# Side-chain swaps in a minibinder against biotin carboxyl carrier protein

The starting design was a 93-residue minibinder that lay with its fifth and sixth strands against the biotin carboxyl carrier protein of acetyl-CoA carboxylase from Gemmataceae.

Target sequence: MSRHDLSEIDLRQGEQRICLRRGGPTGPPAVPPNVTENPTAAALPAPKAVEAAPPPAPPRQLHEIKSPTVGTFYAQEKPGSPPYVTVGSRVTPTTIVCQIEAMKIFNEITADCSGVIVEVCVQNKQFVEYGTVLFRVDPNA

Starting binder sequence: GPFYVNPNGSAAEDVNLDGEILRFVASARRVADHLFVELRDEDGNLLMELIFELADGRPKHQRALMRDDGRTLEIIIDVDRDGRVRMTMRPRN

The predicted pose of the binder on its target:
């Protein structure tokens, strides 16, 4: 019984592509290489679906520096001073990036990350709340 | 000098600012992964509230300056990994 099943399998093989396995010996080895070439597969133009669909928008790997408090954003320590940071500034976790003022309290905000400032998300003297994004930082720059 | 506030606790400290003794009360309240730290004066007025995110397990540091009538008090807030607060207040005049 099982040998019949095997034989039947062999029969199916006999009618198709198993030609590869039939490396039967033979063929005049002196036959010129490819004189009777049948054109191999048409390998002409590889279809160029090379641009698999463009990916969605690239993932954003930016770190956001957010306000820990409510108050007024100041980009500099004093009026007329240069800003603590600008786009392109490199920061470390202890770099002061702004102040947030409420009443008589001036909170110095540090980056708490390393990288390069790529965006200043608020304007000088803008009111901010808890969680307001102040800066975006590229940690891989 | 420094004084300590446990999560969900409070502590008070007196500070000598140019001969005037000022009393501050700091308190901390933890809700999930956030720590709310408040500073109040003797009369209970809220002077500052900070929110720290503790989920990353890292210590936090905040420096603030209180400016009043030409006087400056430096306030340093350090939060350890367990949410315990060390607060340091000193004059900077």
């Amino acid at each position: 019984m099982s040998r019949h099943d095997l034989s039947e399998i062999d029969l199916r093989q006999g009618e198709q592509r198993i030609c590869l396995r039939r490396g039967g010996p033979t063929g005049p080895p002196a036959v010129p290489p490819n004189v009777t070439e049948n054109p191999t597969a048409a390998a002409l133009p590889a279809p160029k679906a090379v641009e698999a669909a463009p990916p969605p928008a690239p993932p954003r790997q930016l770190h956001e520096i957010k306000s820990p408090t409510v108050g007024t954003f100041y980009a500099q320590e004093k009026p007329g001073s240069p800003p603590y940071v600008t786009v392109g500034s490199r920061v470390t976790p202890t770099t002061i990036v702004c102040q947030i003022e409420a009443m008589k309290i001036f909170n110095e905000i540090t980056a708490d990350c390393s990288g390069v400032i790529v965006e200043v998300c608020v304007q000088n003297k803008q009111f901010v709340e808890y969680g307001t994004v102040l800066f975006r930082v590229d940690p891989n720059a | 000098g420094p004084f300590y506030v446990n999560p969900n606790g409070s502590a008070a400290e007196d500070v000598n600012l140019d001969g005037e003794i000022l009393r501050f009360v700091a308190s901390a309240r933890r809700v999930a992964d956030h720590l709310f730290v408040e500073l109040r004066d003797e009369d209970g007025n809220l002077l500052m509230e900070l929110i720290f995110e503790l989920a990353d397990g890292r210590p936090k540091h905040q420096r603030a300056l209180m400016r009043d009538d030409g006087r400056t008090l430096e306030i340093i807030i350090d939060v350890d990994r367990d949410g315990r607060v060390r607060m340091t207040m000193r004059p900077r005049n």

Binder strand 6 paired with the target through backbone hydrogen bonds, from Arg63 to target Glu108, Leu65 to target Phe106 and Arg67 to target Lys104. Binder Arg63 and Asp68 also formed salt bridges with target Glu108 and Lys104, respectively. On strand 5, the backbones of Glu49 and Ile51 bonded to target Thr69 and Pro68, with target Tyr130 alongside.

No experiment stands behind these structures or binding outcomes; all are computed predictions. A script chose the swaps, all in the binder, and each design was built on and compared with the baseline, the best design up to that point.

## Arg63Phe

What Arg63Phe did was sharply reduce predicted binding. On strand 6, the arginine had lain against target Glu108, pairing with both its charge and its backbone. With phenylalanine the binder could not be placed reliably, so the new contacts were unknown. A neutral ring was probably a poor partner for the carboxylate, and the swap was dropped.

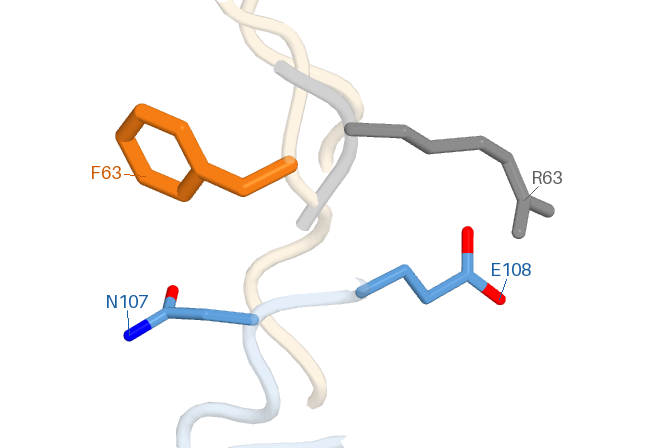
Arg63Phe near target Asn107 and Glu108, with the old side chain in gray, the new one in orange and target residues in blue. Each close-up shows one of several predicted models, with close polar atoms joined by dashes; a bond that most other predictions lack is treated as absent in the text.

## Glu42Ala and Met66Phe

With Glu42Ala and Met66Phe, predicted affinity was higher than the baseline's. Loop position 42 made no lasting contact with the target in either form. On strand 6, Met66 had rested on target Ile105, while phenylalanine reached target Lys104 as well. The ring may have covered more of their nonpolar surface, though neither swap was tried alone. Both entered the baseline.

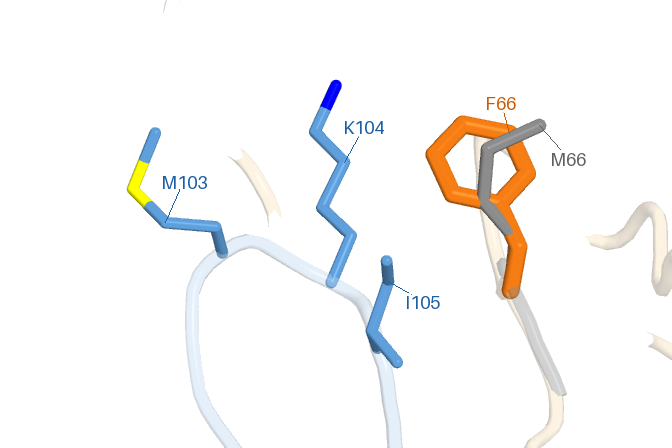
Met66Phe beside target Met103, Lys104 and Ile105.

## Leu46Ile and Gln62Asp

The design with Leu46Ile and Gln62Asp came out as strongly affinity-lowering in the prediction. Loop residue 46 lost its faint contact with target Met103. On strand 6, Gln62 had hydrogen-bonded to the backbone of target Glu108, whereas aspartate only grazed target Asn107, Glu108 and Ile109. The shorter side chain may have fallen short of that bond while bringing negative charge near a glutamate. Neither swap was kept.

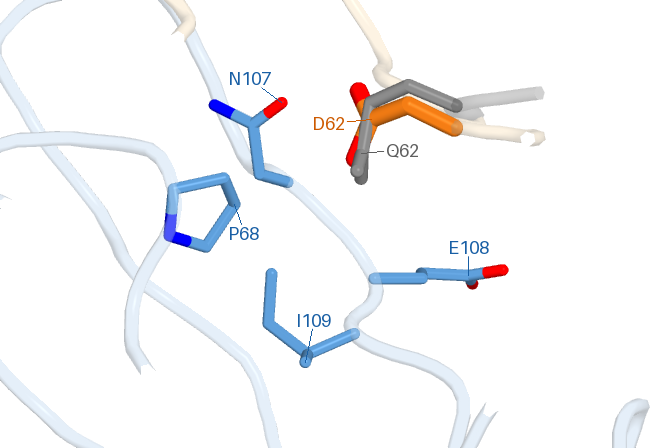
Gln62Asp with target Pro68, Asn107, Glu108 and Ile109.

## Met48Tyr and Glu49Tyr

In the Met48Tyr and Glu49Tyr design, predicted recognition of the target was far poorer than in the baseline. Both positions lay on strand 5. Tyr48 kept methionine's contact with target Ile105 and added a hydrogen bond to target Asn107. Tyr49 kept the backbone bond to target Thr69 and also leaned on target Val70. These added contacts did not explain the loss, and the pair was discarded.

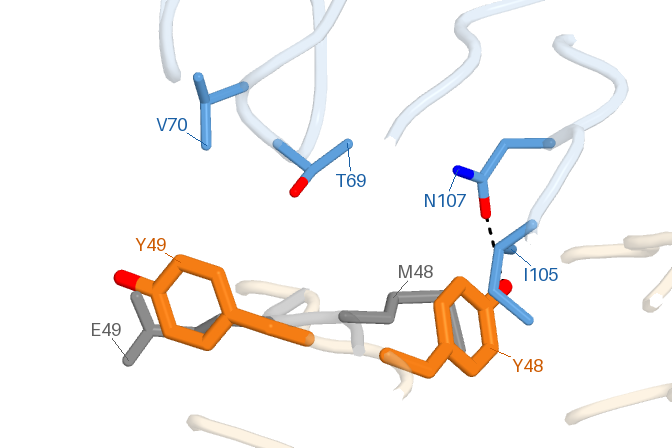
Met48Tyr and Glu49Tyr among target Thr69, Val70, Ile105 and Asn107.

## His34Trp and Gln62Met

The design carrying His34Trp and Gln62Met was predicted to bind less strongly than the baseline. Position 34, on strand 4, only brushed target Tyr130 before and after. Met62 traded glutamine's bond to the target Glu108 backbone for packing against target Pro68 and Asn107, and binder Leu50 lost its own contact with that proline. Giving up a polar anchor may have been the cost, although the tryptophan could have contributed. The baseline stood.

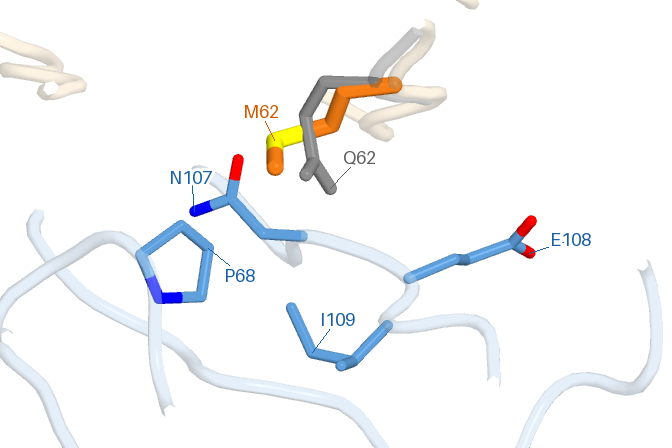
Gln62Met near target Pro68, Asn107, Glu108 and Ile109, with the old binder laid onto the new pose.

## Leu47Tyr

With Leu47Tyr on the binder, predicted affinity roughly matched the baseline. Leucine and tyrosine both rested against target Ile105 from strand 5. The position apparently had room for a ring, but the ring found no new partner, and the baseline kept leucine.

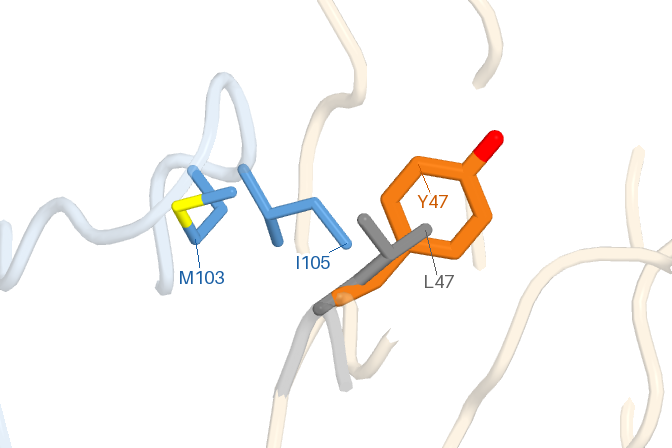
Leu47Tyr beside target Met103 and Ile105.

## Arg63Ala and Phe66Trp

Together, Arg63Ala and Phe66Trp reduced predicted binding. Ala63 preserved the backbone pairing with target Glu108 but lost the side-chain packing and the salt bridge. Trp66 covered target Lys104 and Ile105, as phenylalanine had. The missing arginine was the likelier cause, in line with Arg63Phe, and neither swap was retained.

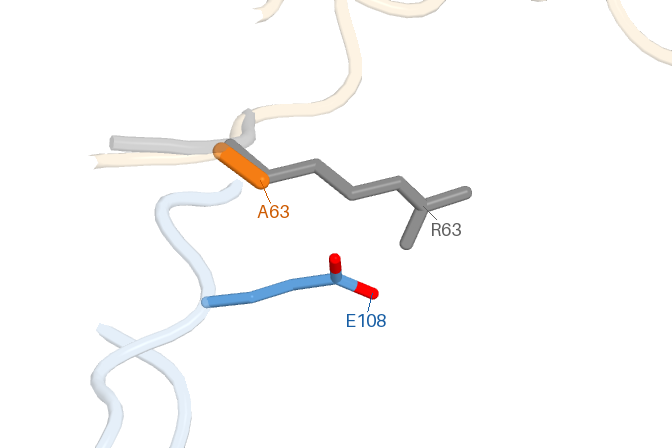
Arg63Ala opposite target Glu108.

## Glu49Gly and Phe66Gln

For Glu49Gly with Phe66Gln, computed affinity was far lower than the baseline's. No trustworthy placement emerged to show what became of the backbone bond from position 49 to target Thr69, or of the cover that position 66 gave target Lys104 and Ile105. Glycine tends to loosen a strand, and glutamine offers less nonpolar surface than phenylalanine, so either could have been responsible. Both were dropped.

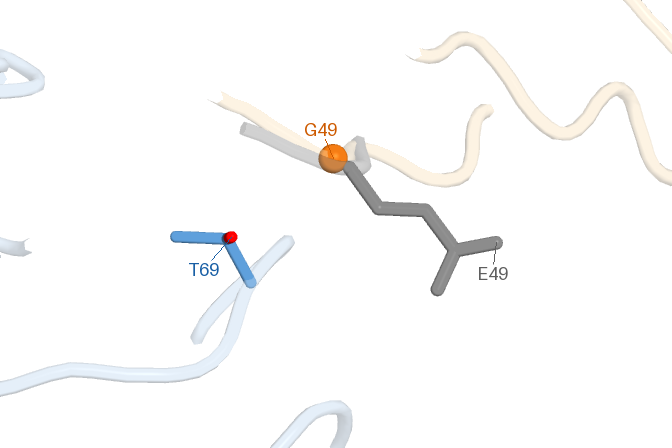
Glu49Gly near target Thr69, with the variant laid onto the earlier design's pose.

## Ala64Asp

Ala64Asp was predicted to be strongly affinity-lowering. The alanine methyl, midway along the paired stretch of strand 6, had sat against target Asn107. Aspartate touched that residue and target Ile105 but gained no hydrogen bond. A larger side chain with an unpartnered charge probably fitted this spot badly, and alanine stayed.

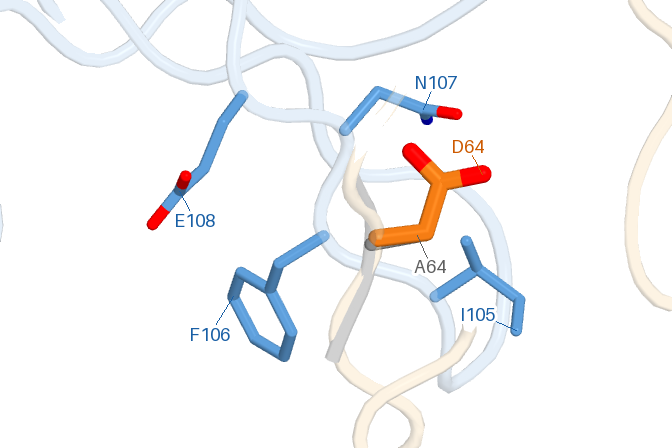
Ala64Asp beside target Ile105, Phe106, Asn107 and Glu108, with the old binder laid onto the new pose.

## Leu47Trp and Ala64Phe

With Leu47Trp and Ala64Phe, modelled recognition of the target was far poorer than in the baseline. Leu47 had contacted target Ile105 and Ala64 target Asn107, but the new complex was too uncertain to read. Since position 47 had accepted tyrosine and position 64 had not tolerated aspartate, crowding at 64 seemed the likelier explanation. The tryptophan could not be cleared, and both swaps were set aside.

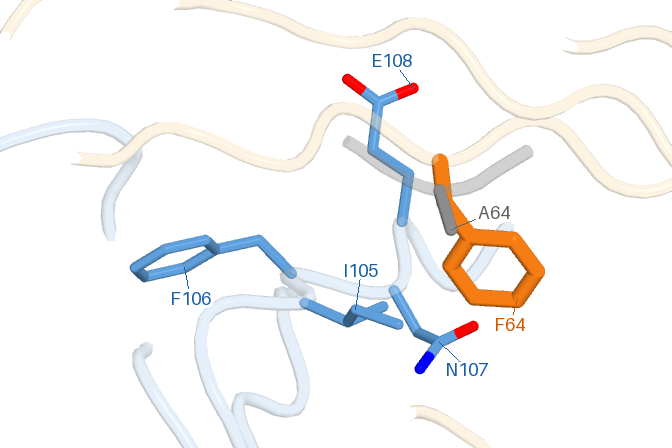
Ala64Phe near target Ile105, Phe106, Asn107 and Glu108, with the variant laid onto the earlier design's pose.

## Leu39Val

The Leu39Val design was expected to bind less strongly than the baseline. Neither side chain at this strand 4 position made sustained contact with the target, so the contacts offered no explanation. The smaller valine may have given the binder's own fold less support. Leucine was kept.

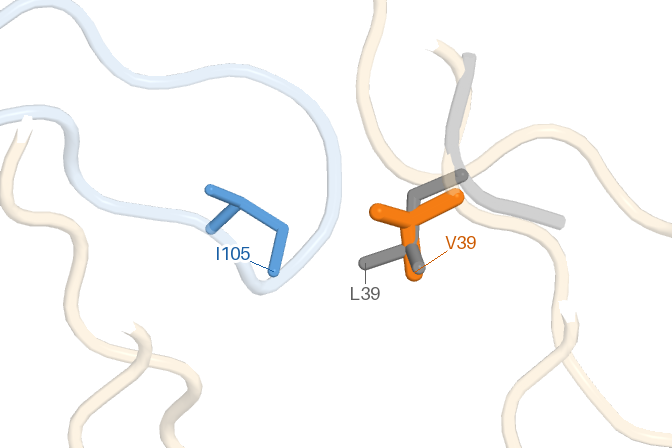
Leu39Val shown with target Ile105.

## Arg63Asp and Asp68Gln

With Arg63Asp and Asp68Gln, predicted affinity decreased relative to the baseline. Asp63 kept the backbone pairing but set a negative charge close to target Glu108. At the far end of strand 6, Gln68 only skimmed target Lys104, where aspartate had packed and formed a salt bridge. Binder Leu65 gained contact with target Glu108, which apparently did not make up for the lost charge pairs. The baseline was unchanged.

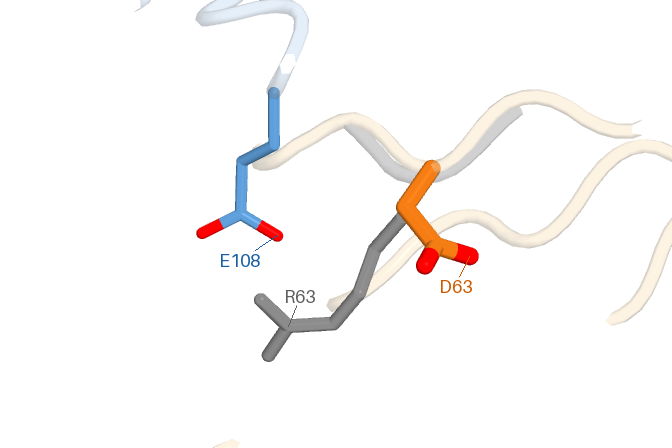
Arg63Asp opposite target Glu108.

## Leu47Tyr and Arg67Trp

Leu47Tyr and Arg67Trp left predicted binding about as it was. Tyr47 again took over leucine's contact with target Ile105. On strand 6, Trp67 held the backbone pairing with target Lys104 but lost arginine's packing against target Phe106. This suggested that the backbone mattered more than the side chain at 67. The pair was not adopted.

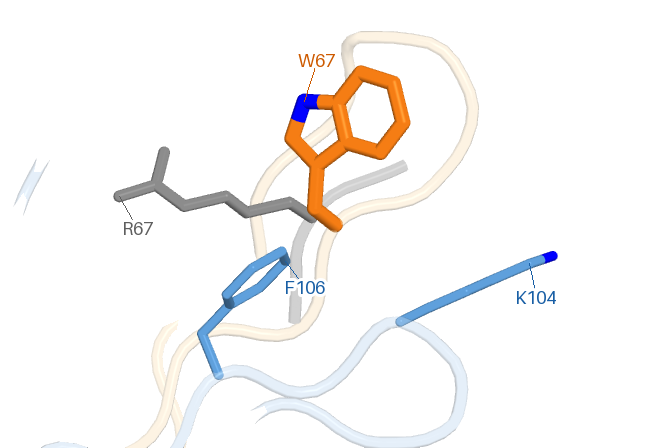
Arg67Trp beside target Lys104 and Phe106.

## Met48Gln

For Met48Gln, predicted affinity was higher than the baseline's. Glutamine preserved methionine's packing against target Ile105, and its amide added a hydrogen bond to target Asn107. Tyrosine had made such a bond too, in a design that fared much worse but also carried Glu49Tyr. The benefit here plausibly came from adding the bond with a flexible side chain close to methionine in size. Gln48 joined the baseline.

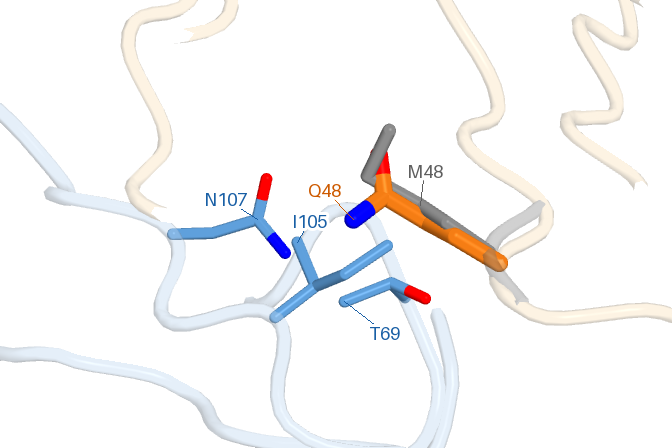
Met48Gln among target Thr69, Ile105 and Asn107.

## Leu47Tyr and Gln62His

The combination of Leu47Tyr and Gln62His was affinity-enhancing in the prediction. Tyr47 stayed against target Ile105. His62 replaced glutamine's bond to the target Glu108 backbone with both packing and a hydrogen bond at target Asn107. The binder settled differently, and its Arg58 lost a salt bridge to target Asp112. Because Leu47Tyr alone had been neutral on an earlier baseline, histidine was the likelier source of the gain, though it was not tried alone. Both were carried forward.

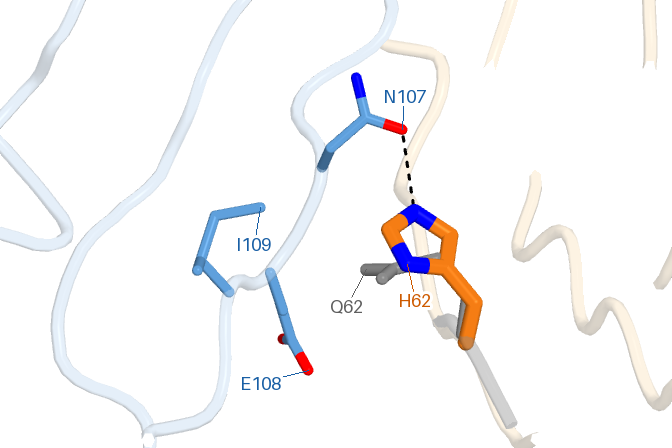
Gln62His near target Asn107, Glu108 and Ile109, with the old binder laid onto the new pose.

## Arg30Met

In the Arg30Met design, predicted recognition of the target was about equal to the baseline's. The binder's placement changed, but neither residue at this strand 3 position engaged the target consistently. Its charge seemed to matter little, and arginine remained.

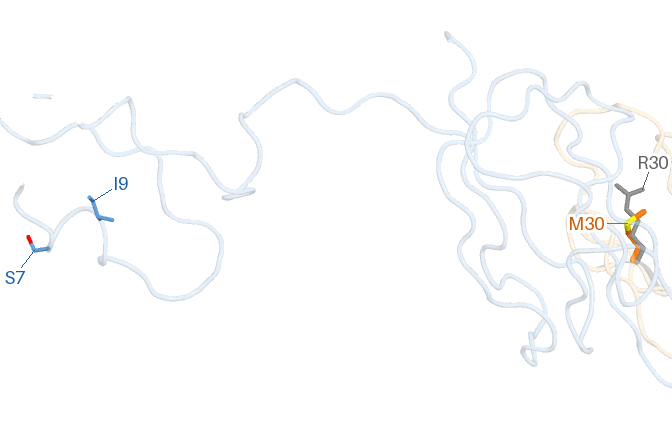
Arg30Met shown with target Ser7 and Ile9.

## Gly57Leu

The Gly57Leu design was predicted to bind about as strongly as the baseline. This loop position had no regular partner on the target before or after. The binder moved, and its Arg58 regained the salt bridge to target Asp112 with no evident benefit, suggesting that this pair was dispensable. Glycine was kept.

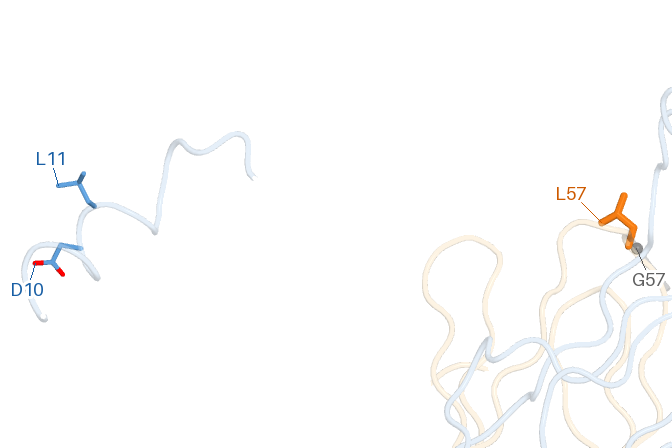
Gly57Leu shown with target Asp10 and Leu11.

## Gly83Arg

With Gly83Arg on the binder, computed affinity stayed close to the baseline's. The binder sat differently, but arginine on strand 8 found no stable contact with the target, just as glycine had found none. The swap was not taken up.

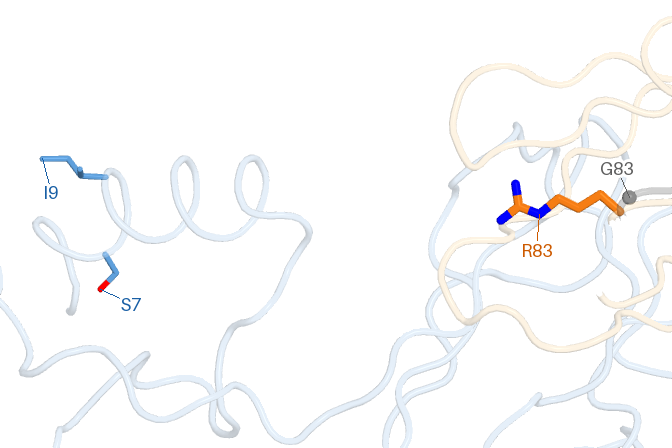
Gly83Arg shown with target Ser7 and Ile9.

## His62Phe and Arg84Val

What His62Phe and Arg84Val did was greatly reduce predicted binding. In an altered placement, Phe62 lay against target Pro68, Asn107 and Ile109 but lacked histidine's hydrogen bond to Asn107. Position 84, on strand 8, had no persistent target contact either way. As with Gln62Met, wider packing apparently could not replace a polar bond, although an indirect effect of the valine remained possible. Both were discarded.

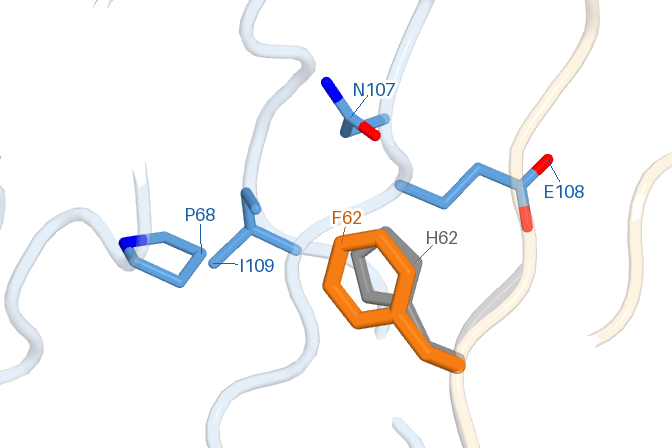
His62Phe among target Pro68, Asn107, Glu108 and Ile109.

## The final design

The best design overall carried Glu42Ala, Leu47Tyr, Met48Gln, Gln62His and Met66Phe. It was predicted to bind far better than the starting design, with a confidently modelled interface.

Final binder sequence: GPFYVNPNGSAAEDVNLDGEILRFVASARRVADHLFVELRDADGNLYQELIFELADGRPKHHRALFRDDGRTLEIIIDVDRDGRVRMTMRPRN

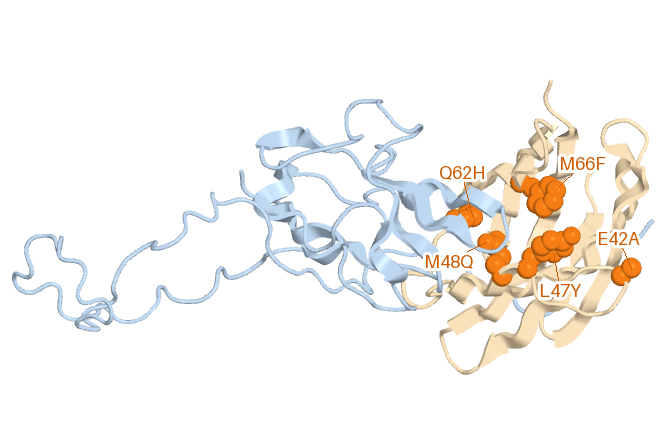
The whole final complex, with the target in pale blue, the binder in pale orange and side chains that differ from the start as orange spheres.

## What this target wants from a binder

The predictions favored a strand paired with target Lys104, Phe106 and Glu108 through the backbones of binder positions 67, 65 and 63, with complementary charges at its ends. Arg63 faced target Glu108, and every design that replaced it fared worse. Asp68 faced target Lys104, though it was never swapped alone. On the neighboring strand, binder Glu49, Leu50 and Ile51 held the target's Pro68 and Thr69 loop, while Ile51 and Glu53 met target Tyr130.

Around target Asn107, the predictions favored neutral hydrogen-bonding side chains, glutamine at 48 and histidine at 62, with a small alanine at 64. Around target Ile105 they favored nonpolar cover, from phenylalanine at 66 and either leucine or tyrosine at 47.

They argued against bulk or negative charge at 64, acidic residues near target Glu108, and nonpolar side chains at 62. Away from the main interface, the swaps at 30, 57 and 83 brought no predicted gain, while shortening Leu39 carried a cost even without a steady contact to lose.